Engineer: The target is vanillate O-demethylase oxidoreductase from Mycobacteriales: MITSPRSSRRPSPSPRQMVESFEIELRRSGRVVTVPSDRTALSAVRDVLPTAEFDCLRGECGACVAKVLEGIPDHRDTVLSERARQAGKRIILCVSRSATPRLVLDL

The starting binder is a nanobody: QLQLVESGGGLVQAGGSMRLSCAASGSLSGYFVGWHRQAPGKQRELVAAILDTGTYYDDSVKGRFTISRDNTKNTVYLQMNSLKVEDTAVYYCARRDLGYYGRYYWGQGTQVTVSS

A model of the two together, with the target as the first chain:
């Protein structure tokens, strides 16, 4: 059980994140997956690419990083620099999502 | 509380152009700002968005619409060219505070009607 202060991890309004369902196009594999609001991008990608890398699953190590070709990530990691997050060319799949309905990844 | 006010909508013939403006009561620099539209009987959809220099366009408008930002005026624009009847909708500006506690700030909307 996590005992952290509730101010740091609100059960934020799912309606504020109603666009959290999004699509990922995997450019190299030619696959498209849907990431529903209750699954991580990594989990969804692994359904079609079981070899997608991961380690900590907490957004702290960078093992699940992917290159973003199109779209704007909604970053929730603690690995990328602020500059890298603003540039939007990388995403940490185990925790981050999309601000746009679709991302295209170099996978 | 941040307020967003859209303007520039109206009636235009197909093939025409129109520019929408979204004036904010506060800073838009560094924030995700999007233009959404909602046609009658349809769900609201993101049409274009900007975050710093990165942009996004829905496939249906790519090449015809351009989003831009003037941070000195706290204003985001949507230039719409080669308009089609299918672009008819209420257009809404929104700032989205990304992250776990993300919040949307919506404008009131401006009607765009494209006649054939």
């Amino acid at each position: 059980m996590i005992t952290s202060p509730r101010s740091s991890r609100r059960p934020s309004p799912s309606p504020r994140q109603m666009v959290e369902s999004f699509e990922i196009e995997l450019r190299r594999s030619g696959r498209v997956v849907t990431v529903p609001s209750d699954r991580t991008a990594l989990s969804a990608v692994r359904d079609v690419l079981p070899t997608a890398e991961f380690d900590c699953l907490r957004g702290e190590c960078g093992a699940c990083v992917a290159k973003v070709l199109e779209g704007i990530p909604d970053h929730r990691d603690t690995v990328l620099s602020e500059r890298a997050r603003q540039a939007g060319k990388r995403i940490i799949l185990c925790v981050s999502r999309s601000a746009t309905p679709r991302l295209v990844l170099d996978l | 509380q941040l307020q967003l006010v859209e303007s520039g909508g109206g009636l235009v013939q197909a093939g025409g152009s129109m520019r929408l403006s979204c004036a904010a009561s506060g800073s838009l620099s560094g924030y995700f700002v999007g233009w959404h539209r909602q046609a009658p009987g349809k769900q609201r959809e993101l049409v274009a968005a900007i975050l710093d220099t990165g942009t996004y366009y829905d496939d249906s408008v790519k090449g015809r619409f351009t989003i831009s930002r003037d941070n000195t005026k706290n204003t985001v624009y949507l230039q719409m060219n080669s308009l089609k009847v299918e672009d008819t909708a209420v257009y809404y500006c929104a700032r989205r505070d990304l992250g776990y506690y993300g919040r949307y700030y919506w404008g009131q909307g401006t009607q765009v009607t494209v006649s054939s």

Where do they meet?

Analyst: All structures and outcomes here are computed, not measured. Numbering runs sequentially along each chain, without an antibody scheme.

Target Ile72, Ala99, Thr100 and Pro101 form a largely nonpolar loop patch, covered by the binder's Phe32 in CDR1, Leu51 and Tyr56 in CDR2, and framework Leu46. Framework Asp59 and Lys62 form salt bridges with target Arg102 and Glu70, respectively, while CDR3 lies around target Asp74 and Arg76.

Engineer: How does the first trial, Phe32→Pro + Tyr101→Val in the binder, fare?

Analyst: It scores far below the start. Phe32 rests against target Ile72, Ala99 and Thr100, whereas Tyr101 in CDR3 only grazes target Arg16. The variant has no reliable placement. Proline plausibly removes nonpolar contact and strains the backbone, but the two changes are not separated.

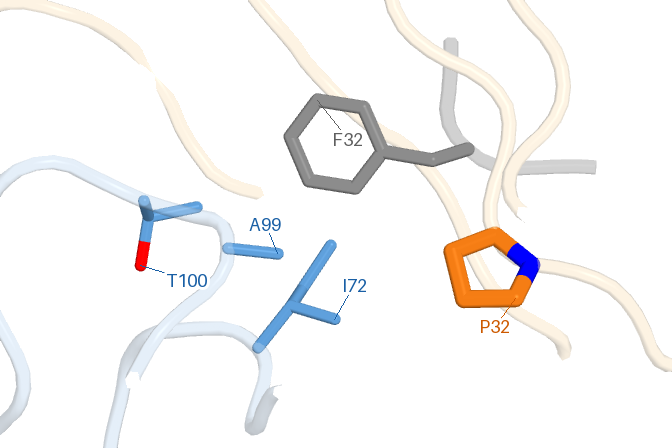
Phe32→Pro near target Ile72, Ala99 and Thr100, with the old side chain gray, the new one orange and target residues blue. These views use one predicted model apiece and draw its polar contacts as dashes; the text follows the consensus of the predictions, so the two can differ.

Engineer: What about Tyr56→Thr + Arg96→Tyr?

Analyst: That pair is predicted to bind far worse. Tyr56 lies on target Thr100 and Pro101, and Arg96 in CDR3 forms a salt bridge with target Asp74, though near the like-charged target Arg76. The new contacts are uncertain. Losing either the ring or the charge could be responsible.

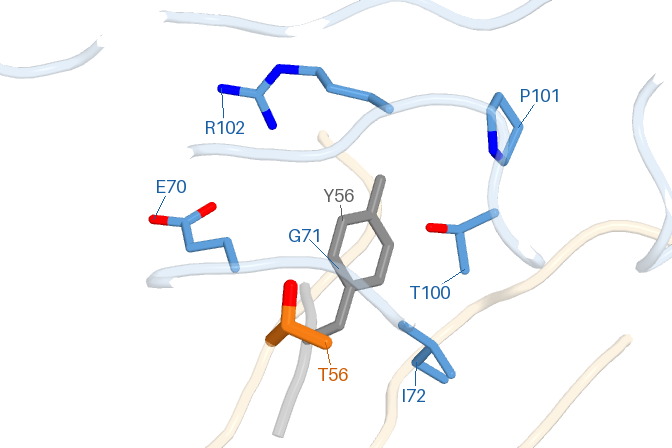
Tyr56→Thr beside target Ile72, Thr100 and Pro101.

Engineer: And Tyr56→Ser + Leu98→Met?

Analyst: It is predicted to be severely damaging. Serine is much smaller than the ring covering target Thr100 and Pro101, and flexible methionine replaces a branched CDR3 leucine seated against target Asp74 and Ala99. With no dependable model of the complex, either remains suspect.

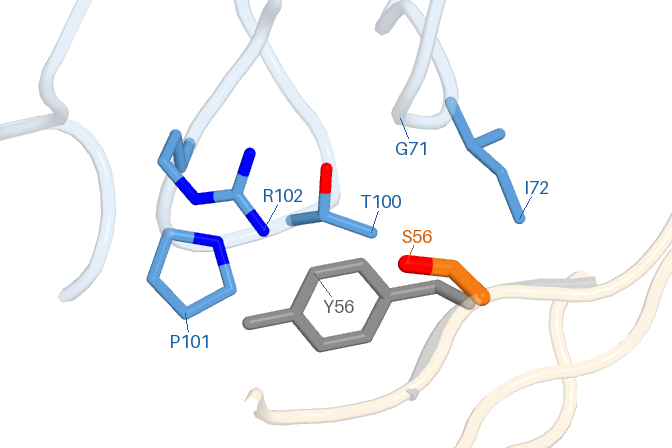
Tyr56→Ser laid onto the earlier design's pose, near target Thr100 and Pro101.

Engineer: What does Tyr56→Phe + Tyr101→Val do?

Analyst: It is predicted to be tolerated, scoring about level with the start, which stays the best design so far. The binder shifts, but Phe56 keeps the contact with target Thr100 and Pro101, suggesting the hydroxyl is dispensable. Val101 brushes target Met18 where tyrosine brushed Arg16. Tolerance of valine here points toward Phe32→Pro as the first trial's problem.

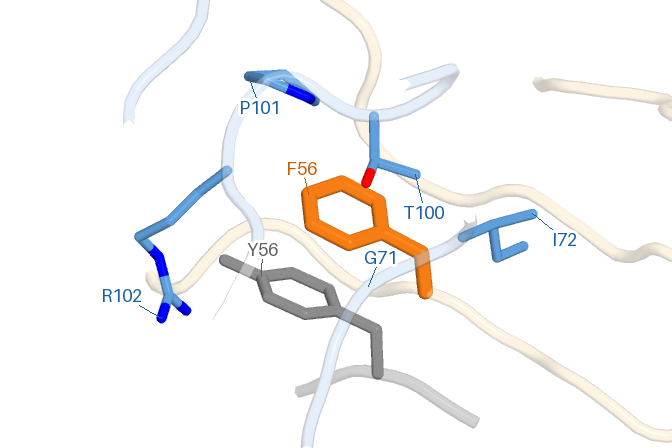
Tyr56→Phe with target Ile72, Thr100 and Pro101.

Engineer: How about Tyr56→Thr alone?

Analyst: It scores far below the start. The ring against target Thr100 and Pro101 is gone, and no convincing bound arrangement emerges. Since phenylalanine is tolerated, the likely requirement is a broad aromatic face, a common partner for proline. This change could by itself account for the second trial.

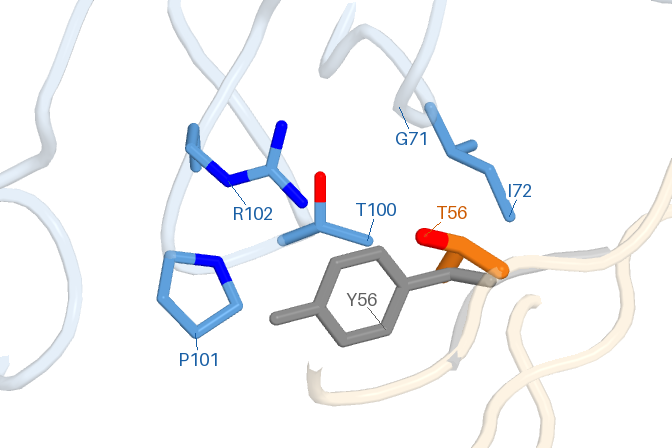
Tyr56→Thr overlaid on the earlier design's pose, by target Thr100 and Pro101.

Engineer: What happens with Gly99→Lys in CDR3?

Analyst: The variant is predicted to bind worse. Glycine makes a backbone hydrogen bond to target Asp74. In a shifted pose, lysine instead lies against target Glu82, Arg85 and Gln86, hydrogen bonding with the latter two, and its CDR3 neighbors gain hydrogen bonds to target His75 and Glu82. But binder Phe32 loses target Thr100, and binder Asp59 loses its salt bridge with target Arg102. The gains apparently do not repay those losses.

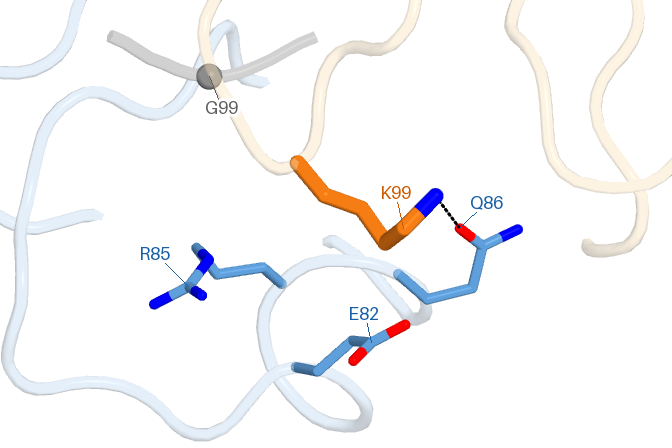
Gly99→Lys near target Glu82, Arg85 and Gln86, with the old binder laid onto the new pose.

Engineer: And Gly99→Ile + Gly102→Leu?

Analyst: Together they are predicted to destabilize the complex greatly. Of these CDR3 glycines, Gly99 bonds to target Asp74 and Gly102 has no consistent partner. The variant cannot be placed with confidence. Bulky side chains may crowd the loop or restrict its shape, at either position.

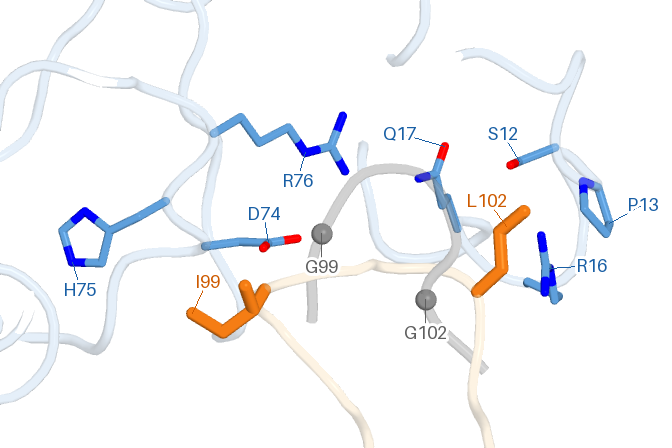
Gly99→Ile + Gly102→Leu laid onto the earlier design's pose, near target Arg16, Gln17, Asp74 and Arg76.

Engineer: Where does Asp52→Lys + Leu98→Tyr land?

Analyst: It is far inferior by the score. Asp52 in CDR2 only skims target Gln86, while Leu98 sits against target Asp74 and Ala99. One change reverses a charge and the other adds a large ring, and there is no trustworthy pose to tell their effects apart.

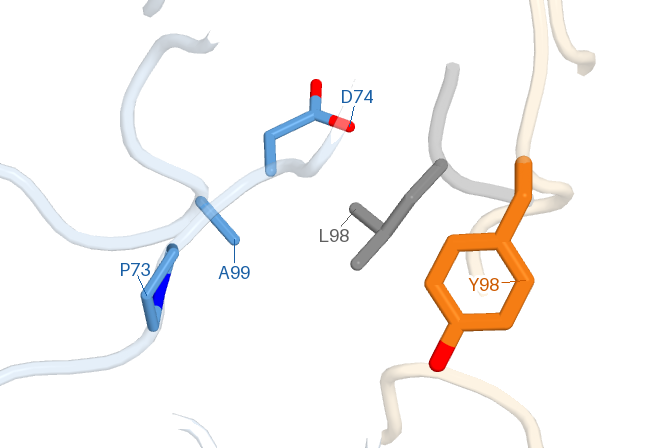
Leu98→Tyr overlaid on the earlier design's pose, beside target Pro73, Asp74 and Ala99.

Engineer: What about Asp52→Thr?

Analyst: It is predicted to bind far worse. Threonine removes the charge and branches close to the backbone, and the binder finds no clear placement. Aspartate's faint contact with target Gln86 does not explain so large a loss.

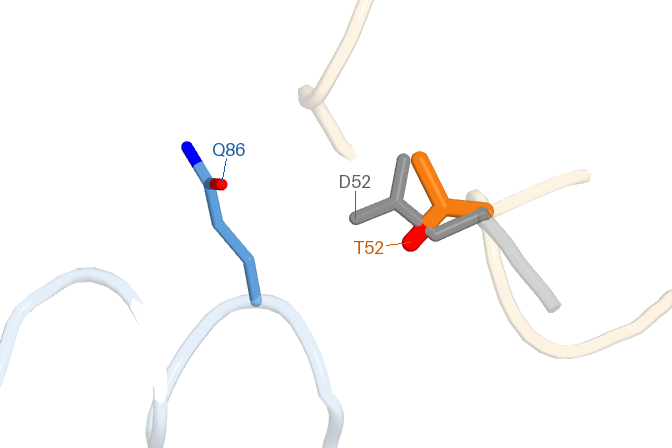
Asp52→Thr next to target Gln86.

Engineer: How does Asp52→Gln + Gly102→Gln compare?

Analyst: It scores far below the start. Both positions acquire a longer, neutral polar side chain, and the bound geometry is unresolved. The original residues offer only Asp52's light touch on target Gln86, so lost contacts are a poor explanation.

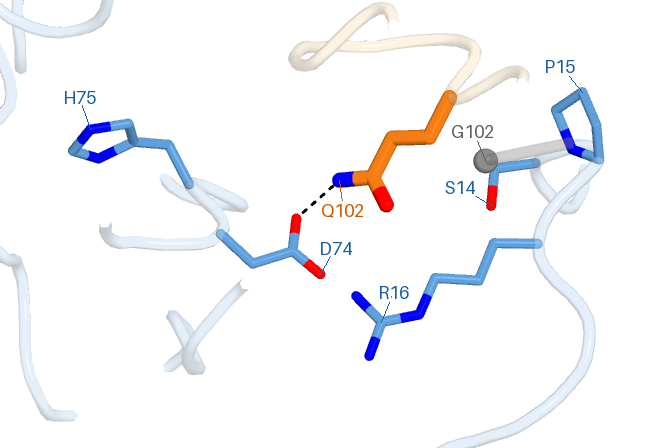
Gly102→Gln near target Pro15, Arg16, Asp74 and His75.

Engineer: And Tyr100→Thr in CDR3?

Analyst: This change is predicted to be tolerated, with about the same score, and is not carried forward. Tyrosine leans on target Arg76 and makes a backbone hydrogen bond to target Gln17, whereas threonine hardly reaches Arg76. As the pose shifts, binder Thr53 settles against target Gln86 and hydrogen bonds to its backbone, which may compensate.

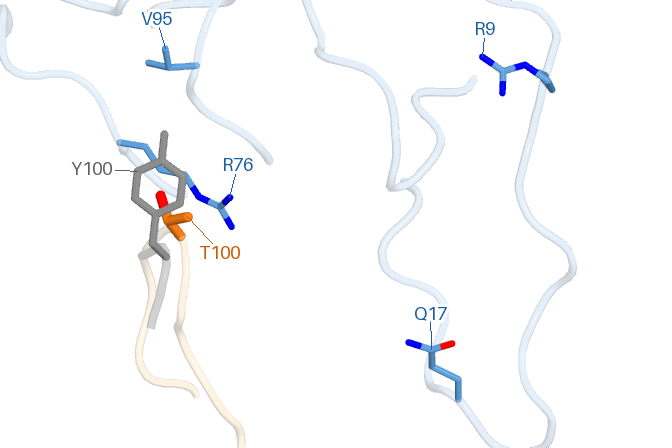
Tyr100→Thr with target Gln17 and Arg76.

Engineer: What does Asp52→Met give?

Analyst: It is predicted to be highly damaging. A longer, nonpolar chain replaces the small carboxylate near target Gln86, leaving no credible pose. The contacts again say little, but the position may need a short polar group of a particular shape, perhaps to support CDR2.

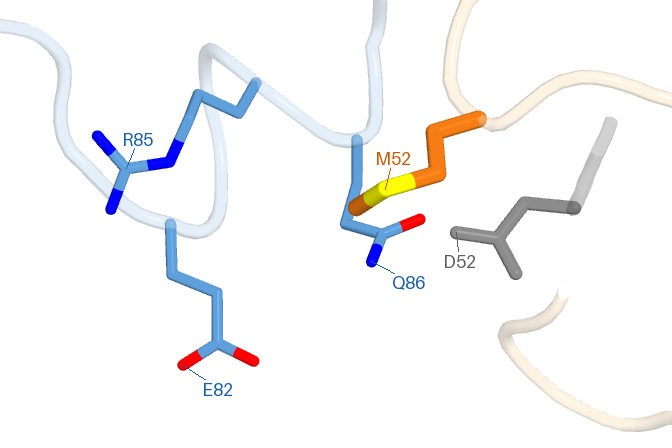
Asp52→Met laid onto the earlier design's pose, near target Glu82, Arg85 and Gln86.

Engineer: How about Tyr101→Asp + Gly102→Trp?

Analyst: By the score it is inferior to the start, still the best design so far. Tyr101 has only marginal contact with target Arg16, Gly102 has nothing steady, and the replacements cannot be reliably located. The added charge or the added bulk might disturb CDR3.

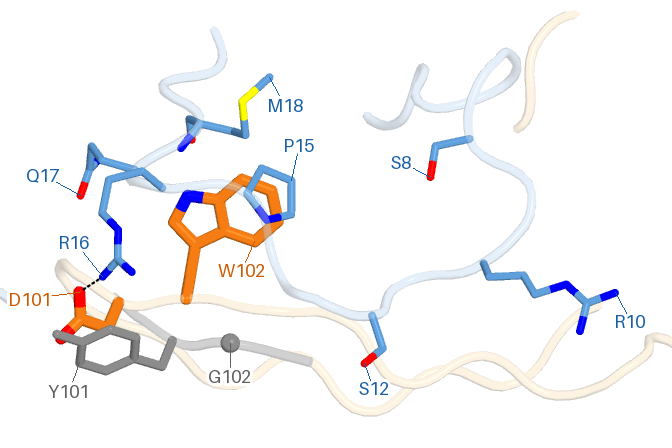
Tyr101→Asp + Gly102→Trp near target Pro15, Arg16, Gln17 and Met18.

Engineer: What about Asp52→Asn + Gly102→Ser?

Analyst: It is predicted to bind far better and becomes the best design so far. The pose shifts, Asn52 makes fuller contact with target Gln86, and Ser102 lightly touches target Gln17. Asparagine keeps aspartate's size and shape, unlike lysine, threonine, glutamine or methionine, and may fit better without the charge. Serine may be small enough to suit the loop. Neither change is tested alone, so the credit stays with the pair.

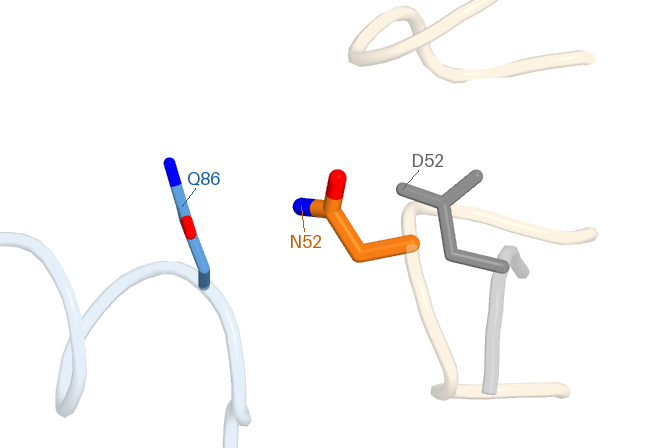
Asp52→Asn next to target Gln86.

Engineer: With both carried forward, what does Gly54→Gln in CDR2 do?

Analyst: It is predicted to stabilize the complex further, and it is kept. Glycine scarcely meets target Ile72. With the pose adjusted, glutamine lies along target Ile72, Ala87 and Gly88 and hydrogen bonds to the backbone of Gln86. Its methylene groups probably fill unused space while its amide finds a polar partner.

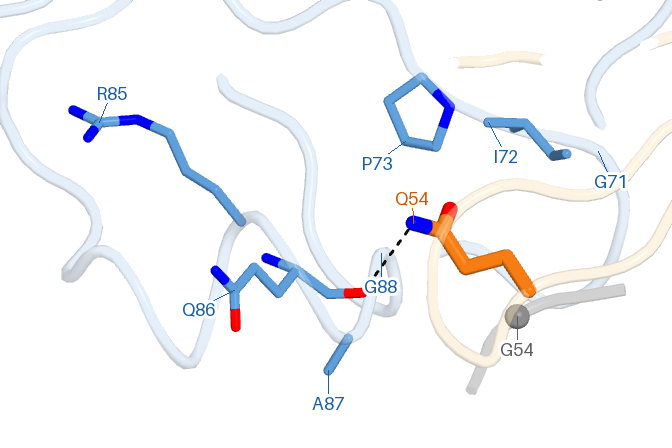
Gly54→Gln among target Ile72, Gln86, Ala87 and Gly88.

Engineer: And Thr53→His on that design?

Analyst: It scores about level with the best design so far and is not adopted. Thr53 in CDR2 just grazes target Gln86 and Ala87, and after a shift in pose histidine has no lasting contact. Little seems to depend on this side chain here.

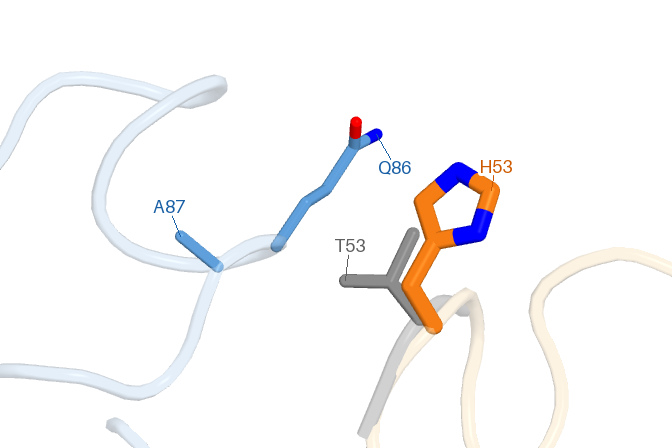
Thr53→His near target Gln86 and Ala87.

Engineer: Which design is best overall?

Analyst: The one carrying Asp52→Asn + Gly54→Gln + Gly102→Ser, which scores far above the start and has a confidently predicted interface: QLQLVESGGGLVQAGGSMRLSCAASGSLSGYFVGWHRQAPGKQRELVAAILNTQTYYDDSVKGRFTISRDNTKNTVYLQMNSLKVEDTAVYYCARRDLGYYSRYYWGQGTQVTVSS

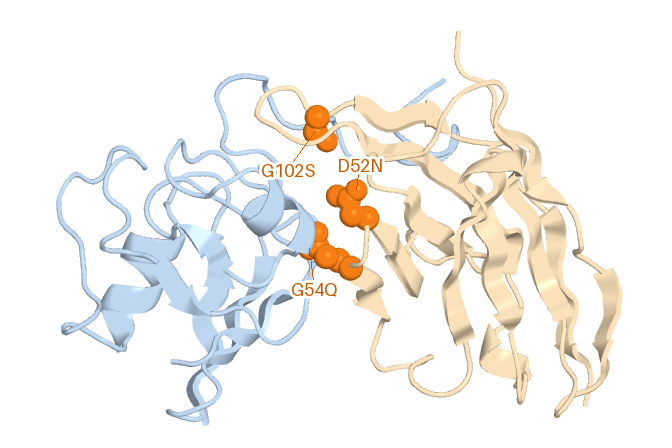
The whole final complex, target pale blue and binder pale orange, with the side chains from Asp52→Asn + Gly54→Gln + Gly102→Ser as orange spheres.

Engineer: So what does this target want from a binder?

Analyst: The predictions favor nonpolar cover over target Ile72, Ala99, Thr100 and Pro101, supplied by binder Phe32, Leu46, Leu51 and an aromatic ring at 56, either tyrosine or phenylalanine. Beside that patch they favor neutral amides in CDR2: Asn52 against target Gln86, in company with binder Ser102, and Gln54 reaching from target Ile72 to the Gln86 backbone.

Charged contacts surround this core. Binder Asp59 and Lys62 pair with target Arg102 and Glu70, though no trial tests them. Binder Arg96 now pairs with target Glu20 rather than Asp74 and bonds to the backbone of target Ala99. Binder Leu98 rests on target Asp74 and Ala99, while the backbone of binder Gly99 bonds to target Asp74 and Arg76.

In the binder, the predictions disfavor a small residue at 56, threonine or long side chains at 52, and lysine in place of Gly99. Proline at 32, replacements at 96 or 98, and bulk at 102 also look risky, though they appear only in paired changes. Positions 53, 100 and 101 each tolerate a substitution without a predicted gain.